# Substitutions in a minibinder against a Clostridium sugar transport protein

The target is the periplasmic component of an ABC-type sugar transport system from Clostridium.

Target sequence: MSGQYQAEYIADYFKNKNNIKVVLLKGEKNPAATKGRTKAVKETFKEKGIDADYVFEDNADWSMAKAKEMFNIFLSTGRKFDCVIANNDEMALGVMDSFKENKIDTSLIPIVGIDATSDGCKAIVDGGLQFTVYQSAKDQSKNAVQAAIQLGSNGELSNIENLAQDGKHIWVPFEKVTKDNVKNYIY

Starting binder sequence: DIEDDYDIVMTLIGKTEEVTTALIILREKKTGREWLLLAEIFDPAFPPDDLPEPVDKNANIVRVRAISN

Predicted complex (target, then binder):
């Protein structure tokens, strides 16, 4: 669950802080991706014993423009916050744009996303975004082609990383993306 | 590597909210033999019905079948 990785990153970022003030930007209200990512964030903080205070939480509908507008409104309230967690990179980039316009130091307040989009990874290189999650479409395609070749050659799968016991299913892990490894995700 | 011995002749991708499906045609360079394959990519929130293990929430699942050989 990509939301679990986001909460783990924030918890590690603030190692000895028991209370974390979170701005949480969610996708569209009803889709399973919104519910799953949001639930995973909240459950992970709870399991770690972290008192997460969601000082702002609303649906920006996966939209960069809407996320920026909403975050600008939040800033006008004068409320304090420690981090921004967005259900995707596009909304995280909207917050990053607001940080730039309002001259907020990104080195002190992490912004985290999901998708490892080209723009999201570029933002990690530039320091505006601190973390995202790669859902390995490239690796999924590679595994499918590799499996196809083995089936064609030998009639069964073998020697594939993360092959399940039934020889028919392959696990493709989500990948954490930070400044330390983001070069592997940029073409 | 895969591309050393095979040409990918075609990849057709269809997506739903729950699964991404790819139809793949491979051609073996040495023989010209072609394979039609179906790959299905599942989000762990919507696992396949025949998974032999508990769902790993931190991974997608790929299921591959040959349609013809």
């Amino acid at each position: 669950m990509s939301g679990q990785y986001q909460a783990e990153y924030i918890a590690d970022y603030f190692k000895n802080k028991n209370n974390i003030k979170v701005v949480l930007l969610k996708g569209e209200k009803n889709p399973a991706a919104t519910k799953g990512r949001t639930k995973a964030v909240k459950e992970t903080f709870k399991e770690k014993g972290i008192d997460a205070d969601y000082v702002f939480e609303d649906n920006a509908d996966w939209s960069m423009a809407k996320a920026k507008e909403m975050f600008n409104i939040f800033l006008s309230t004068g409320r304090k916050f420690d981090c921004v967690i967005a259900n995707n990179d596009e909304m995280a980039l909207g917050v990053m744009d607001s940080f730039k316009e309002n001259k907020i130091d990104t080195s002190l307040i992490p912004i985290v996303g999901i998708d490892a989009t080209s723009d999201g990874c570029k933002a990690i290189v530039d320091g505006g975004l601190q973390f995202t999650v790669y859902q390995s479409a490239k690796d999924q395609s590679k595994n499918a082609v590799q499996a196809a070749i083995q089936l064609g050659s030998n009639g069964e799968l073998s020697n594939i990383e993360n092959l399940a016991q039934d020889g028919k299913h392959i696990w493709v892990p989500f990948e954490k993306v930070t400044k330390d490894n983001v070069k592997n995700y940029i073409y | 590597d895969i591309e050393d011995d095979y040409d990918i002749v075609m990849t057709l991708i269809g997506k739903t909210e729950e699964v991404t499906t790819a139809l793949i045609i491979l051609r073996e360079k040495k023989t010209g033999r072609e394979w039609l394959l179906l790959a299905e990519i599942f989000d762990p929130a919507f696992p396949p019905d025949d998974l032999p293990e508990p769902v790993d929430k931190n991974a997608n699942i790929v299921r591959v079948r040959a349609i013809s050989n």

All structures and binding effects described here are computed, and none has been measured.

## 1. Y6K, L26E and D56N

In the starting binder, which serves as the template, Tyr6 contacts target Ile149 and hydrogen-bonds to Ser153. Binder Leu26 rests on target Ala148 and Ile149, and binder Asp56 on target Trp171.

Together, the substitutions are predicted to be tolerated, without gain, and the template stays. Lys6 and Asn56 keep their predecessors' contacts, which may explain the tolerance, while Glu26 only grazes the target.

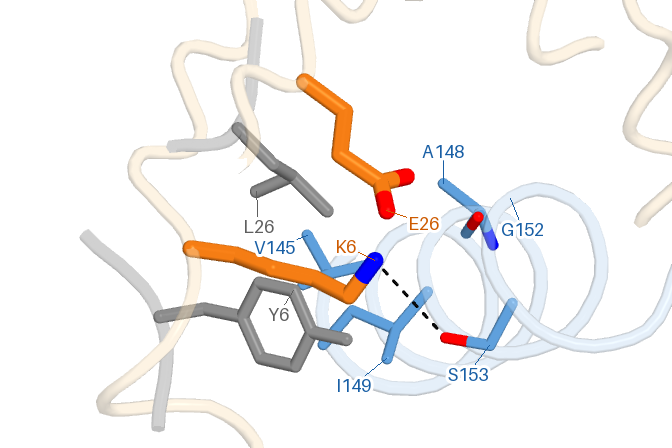
Y6K and L26E, with old side chains gray and new ones orange, beside target residues including Ala148, Ile149 and Ser153 in blue. Each close-up shows one of several predicted models, with close polar atoms joined by dashes; the text goes by what most predictions agree on, which may be fewer bonds.

## 2. L26E

This design changes only binder Leu26, which meets target Ala148 and Ile149 from the second strand.

The predicted effect is neutral, and the substitution is not kept. Glu26 still touches Ile149 but leaves Ala148, suggesting that this position need not be fully hydrophobic.

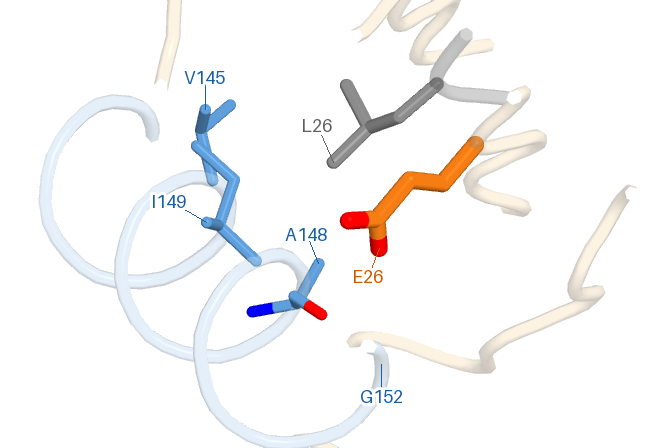
L26E beside target Val145, Ala148, Ile149 and Gly152.

## 3. Y6F and R63P

Binder Tyr6, which contacts target Ile149 and hydrogen-bonds to Ser153, loses its hydroxyl. Proline replaces binder Arg63, a fourth-strand residue lying against target His169.

The design underperforms the template in silico and has no reliable modelled placement. Proline may distort the fourth strand, whose backbone pairs with target Ile170 and Val172, although neither substitution is tested alone.

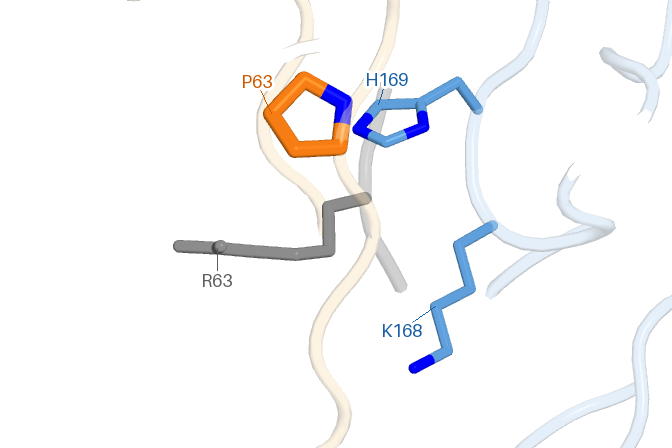
R63P near target Lys168 and His169.

## 4. V62T

Binder Val62 sits against target Ala144, and its backbone hydrogen-bonds to that of target Ile170. Threonine has a similar shape, with a hydroxyl in place of a methyl group.

The substitution is predicted to be damaging and is dropped. No dependable complex emerges, but a plausible cause is the cost of burying a polar group against alanine.

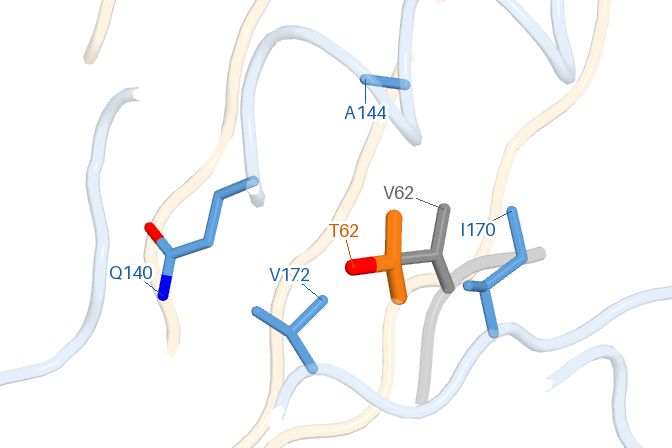
V62T among target Gln140, Ala144, Ile170 and Val172.

## 5. D50H, R63Q and V64F

Binder Asp50 hydrogen-bonds to target His169, which binder Arg63 also touches. Binder Val64 nestles among Ala144, Ala147, Ala148 and Leu151 of a target helix.

The combination is disfavored by the calculation, so the template stands. The new contacts are uncertain. Phenylalanine may be too large for the valine's niche, but the changes around His169 could equally contribute.

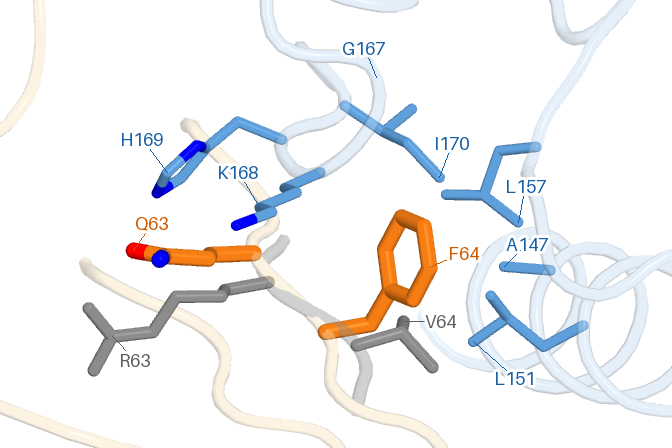
V64F and R63Q, laid onto the template's pose, near target Ala147, Leu151, His169 and Ile170.

## 6. D56A

Alanine replaces Asp56, a binder loop residue that leans on target Trp171.

The predicted effect is negative, and aspartate stays. The binder cannot be placed with confidence. Since asparagine is tolerated in design 1, the position probably depends on size or polarity more than on charge.

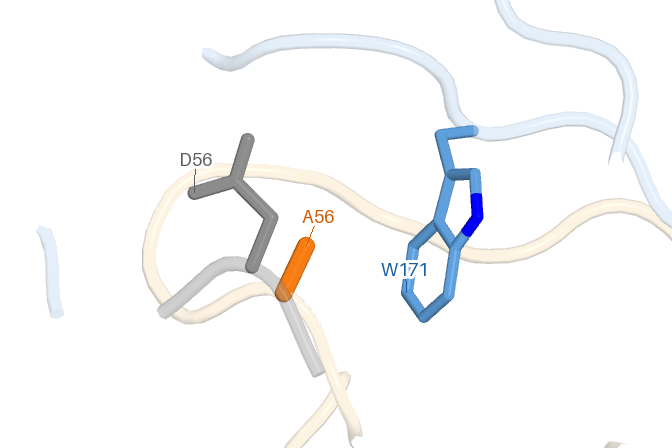
D56A next to target Trp171.

## 7. L51Q and D56W

Binder Leu51, which covers target His169 and Trp171, becomes polar. Binder Asp56, also against Trp171, becomes a large aromatic residue.

This pair is predicted to be severely damaging and is discarded. No trustworthy arrangement is obtained. Lost hydrophobic cover, crowding around Trp171 or both could be responsible.

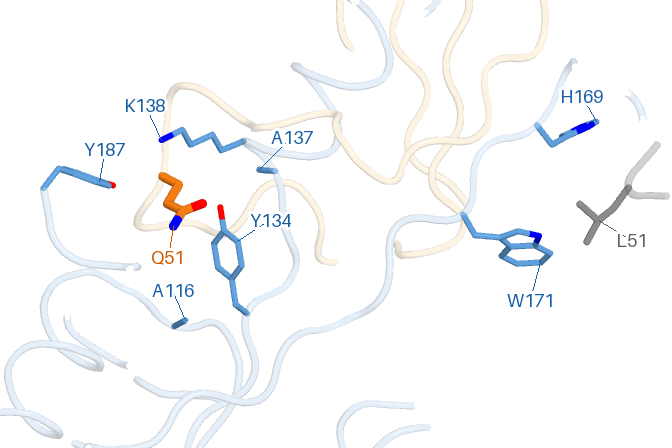
L51Q, laid onto the template's pose, with target residues including His169 and Trp171.

## 8. E53L, N58R and N60E

Binder Glu53 hydrogen-bonds to target Trp171. Binder Asn58 touches target Tyr5 and bonds to the backbones of Met1 and Phe174. Binder Asn60 contacts target Gln140 and Phe174 and pairs with the Val172 backbone.

The calculation disfavors the design, leaving the template unchanged. Its binding mode is unresolved. The substitutions may disturb the hydrogen bonding that leads into the fourth strand, but their effects cannot be separated.

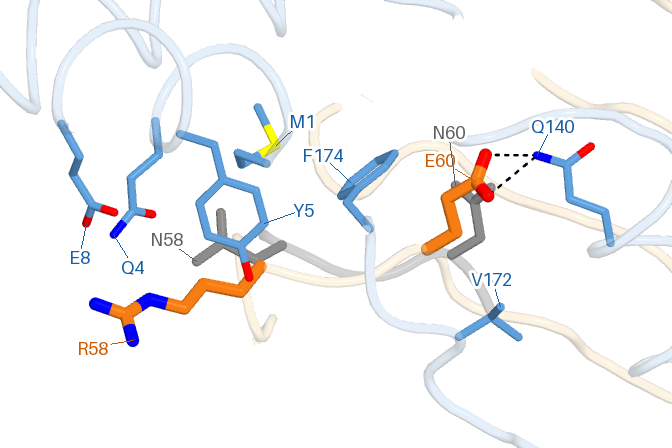
N60E and N58R near target Met1, Tyr5, Gln140, Val172 and Phe174.

## 9. F46Y and P52K

Both positions lie in a binder loop, with Phe46 against target Ala32 and Pro52 against target Asp166 and His169.

The design outperforms the template in silico and replaces it. Tyr46 stays on Ala32, while Lys52 only brushes Asp166. Binder Glu53 now contacts target Gln165 and hydrogen-bonds to the Asp166 backbone, despite the nearby like charge. Removing proline may let the loop settle differently, though the tyrosine could also contribute.

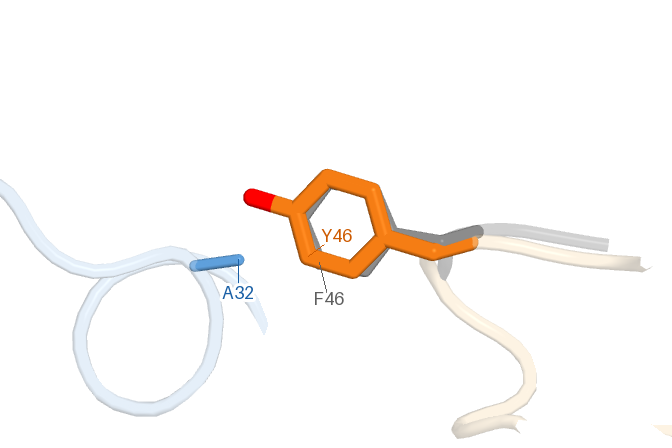
F46Y beside target Ala32.

## 10. E17T

Glu17, in another binder loop, makes only glancing contact with target Pro31 and Ala32. Threonine is shorter and uncharged.

The substitution is predicted to be tolerated but is not adopted. Thr17 contacts target Asn30 and forms a backbone hydrogen bond with Ala32. These added contacts bring no clear computed benefit, perhaps because the loop is peripheral.

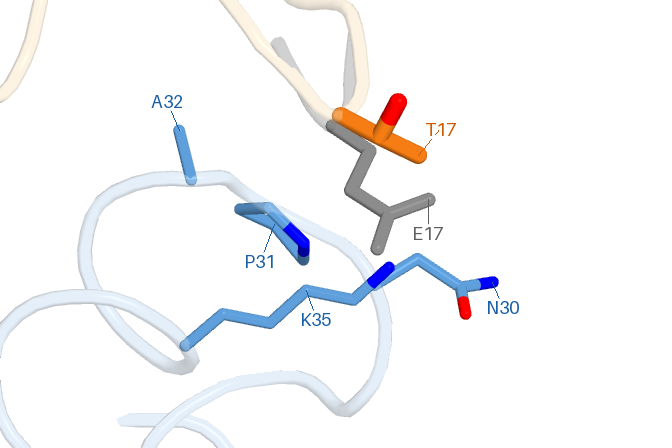
E17T, with the template laid onto the new pose, near target Asn30, Pro31, Ala32 and Lys35.

## 11. N58F

Phenylalanine replaces binder Asn58, which lies against target Tyr5, hydrogen-bonds to the Met1 backbone and pairs its own backbone with that of Phe174.

The predicted effect is strongly negative, and asparagine is retained. No credible complex is modelled. The site probably needs a compact polar side chain, a reading consistent with design 8, which includes arginine here.

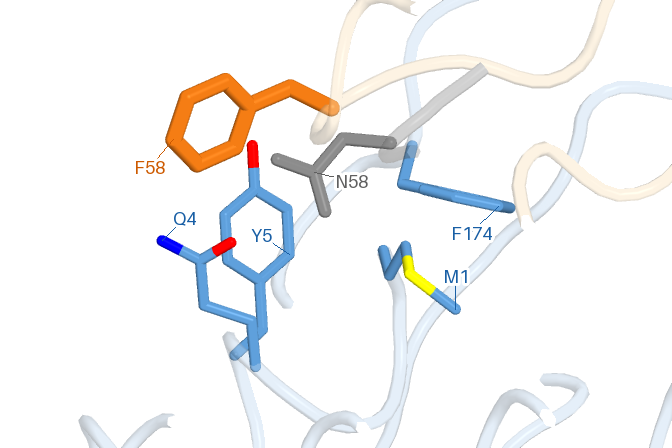
N58F among target Met1, Gln4, Tyr5 and Phe174.

## 12. Y6W and I61V

Binder Tyr6, resting on target Ile149 in the current template, grows larger. Binder Ile61, against target His169 and Trp171, shrinks by a carbon.

The design performs about as well as the template in silico and is not carried forward. Trp6 and Val61 keep the same partners, so both sites appear to accept conservative changes.

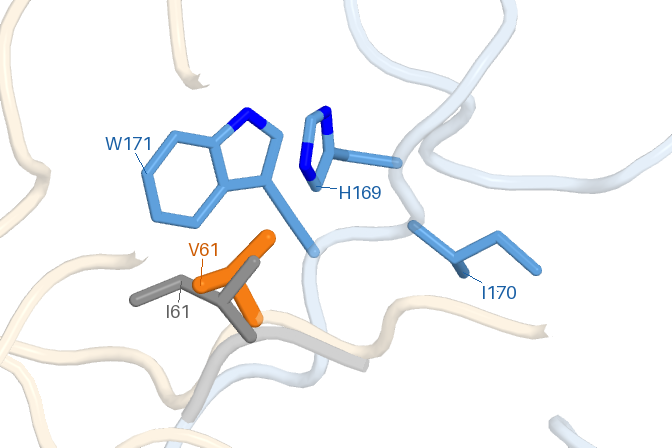
I61V beside target His169, Ile170 and Trp171.

## 13. L37F

Leu37, on the binder's third strand, contacts Ala148 of the target helix. Phenylalanine is larger and aromatic.

The substitution is predicted to be highly advantageous, and this design becomes the template. Phe37 keeps Ala148 and also reaches target Leu151, while binder Ile8 gains contact with target Val145 and Ile149. Fuller coverage of the helix's nonpolar face is the likely reason.

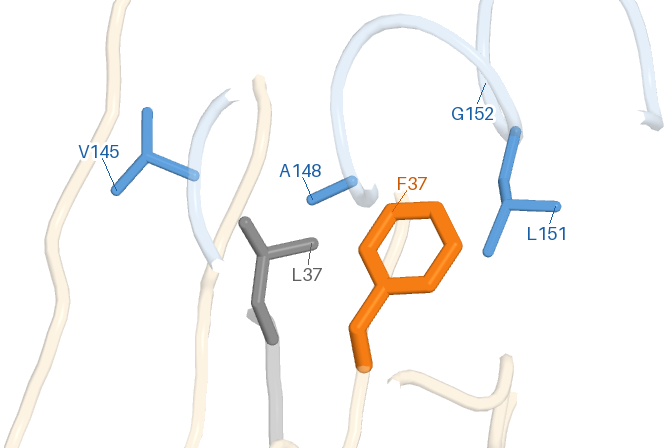
L37F facing target Val145, Ala148, Leu151 and Gly152.

## 14. I24L

Binder Ile24, which meets target Ala144 and Ala148 from the second strand, is exchanged for its isomer.

The calculation finds little difference, so isoleucine stays. Leu24 keeps both alanine contacts and adds target Val145. Either aliphatic shape seems to cover this patch adequately.

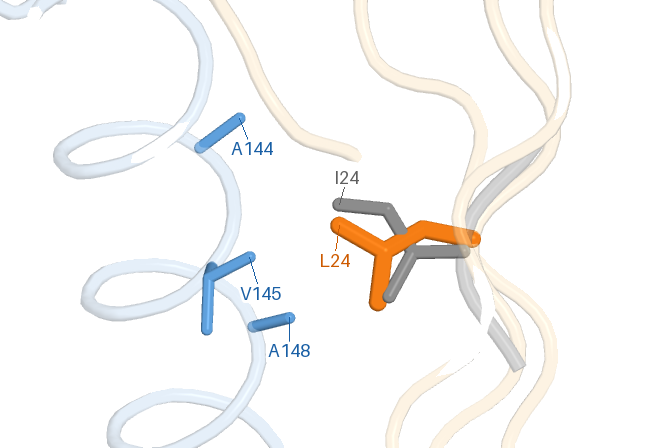
I24L facing target Ala144, Val145 and Ala148.

## 15. M10Q, D43S and A45L

Binder Met10 lies on target Ser141 and Ala144. In a binder loop, Asp43 skims target Met1 and Gln135, and Ala45 touches target Ala32.

Overall, the predicted effect is neutral and the template is kept. Gln10 hydrogen-bonds to Ser141, Ser43 has no persistent partner, and Leu45 spreads over target Met1, Ala32 and Ala33. Hydrogen bonds are both gained and lost elsewhere, so the changes may offset one another.

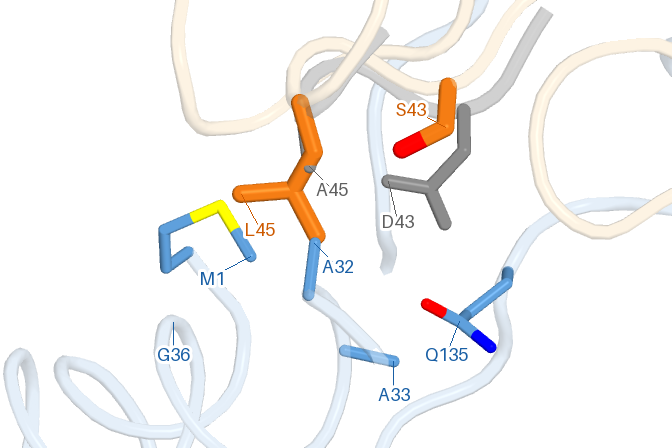
A45L and D43S near target Met1, Ala32, Ala33 and Gln135.

## 16. F37E, D43W and Y46F

Binder Phe37 covers target Ala148 and Leu151, and binder Asp43 scarcely reaches target Met1 and Gln135. Binder Tyr46 touches target Ala32 and hydrogen-bonds to its backbone.

The combination is favored by the calculation and becomes the template. Glu37 retains Ala148 and Leu151, presumably through its methylene groups. Trp43 lies against target Gln135 and Phe174, and Phe46 keeps Ala32 without the hydrogen bond. Binder Tyr6 and Arg33 gain hydrogen bonds to target Ser153 and the Gly152 backbone, respectively. The surface buried by tryptophan may drive the gain, but no design isolates it.

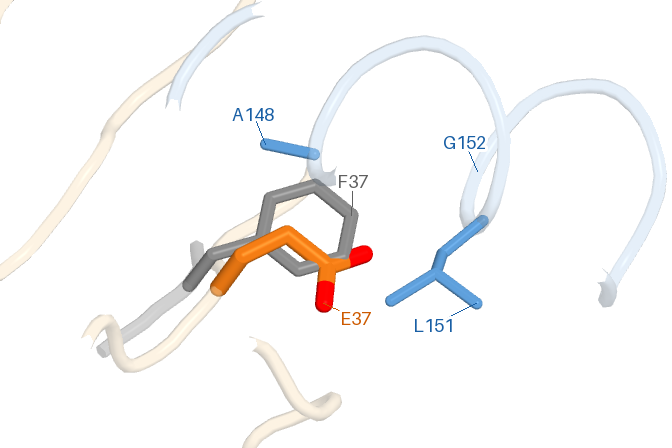
F37E beside target Ala148, Leu151 and Gly152.

## 17. E37I

Binder Glu37, against target Ala148 and Leu151, is replaced by a branched hydrophobic residue.

The design underperforms in silico, and glutamate is retained. Ile37 contacts target Val145 and Ala148 but misses Leu151, and binder Tyr6 loses its hydrogen bond to target Ser153. Reach may matter more than hydrophobicity here: phenylalanine and glutamate both extend to Leu151, whereas leucine and isoleucine do not.

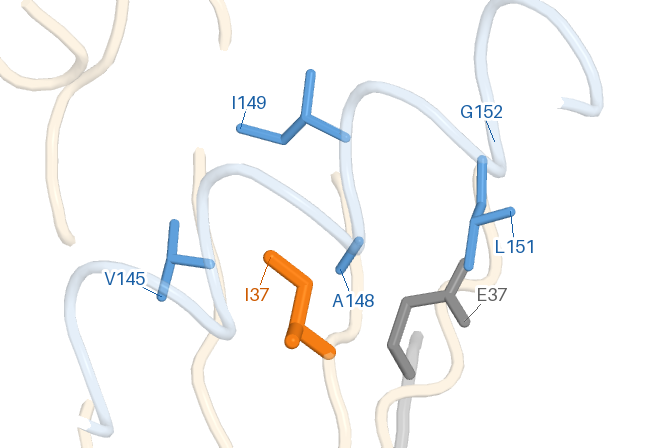
E37I facing target Val145, Ala148, Ile149, Leu151 and Gly152.

## Final design and the target's preferences

Design 16 is the best overall and greatly outperforms the starting binder in silico, with a confidently modelled interface. It carries L37E, D43W and P52K, position 46 having returned to phenylalanine.

Final binder sequence: DIEDDYDIVMTLIGKTEEVTTALIILREKKTGREWLELAEIFWPAFPPDDLKEPVDKNANIVRVRAISN

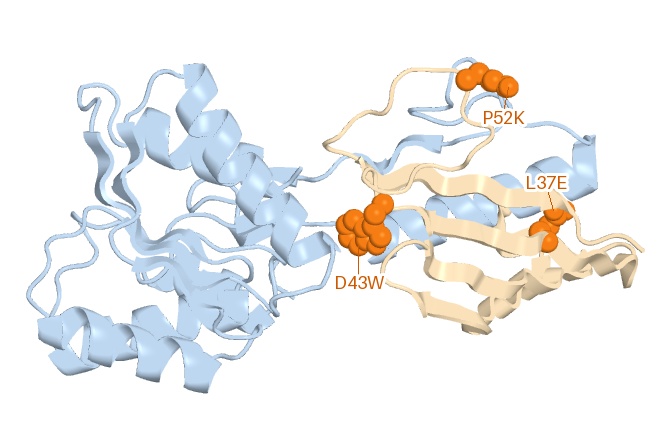
The final complex, with the target pale blue, the binder pale orange and the side chains that differ from the start as orange spheres.

The predictions favor a binder whose fourth strand pairs with target Ile170 and Val172 while its sheet covers the helix from Gln140 to Ser153. Small nonpolar side chains at binder positions 62 and 64 suit the helix's alanines, and position 37 does best with a side chain long enough to reach target Leu151.

In the binder's loops, the favored pattern is a compact polar residue at 58, aspartate or asparagine at 56, and leucine at 51 over target His169 and Trp171. Tryptophan at 43 and lysine at 52 accompany predicted gains, although they, like the substitutions at 51 and 64, are assessed only in combinations. Binder positions 6, 10, 17, 24, 26, 45 and 61 allow some variation.

The calculations argue against a polar group at binder position 62, alanine at 56, phenylalanine at 58 and isoleucine at 37. With less certainty, they also argue against proline in the pairing strand and bulky rings at 56 or 64.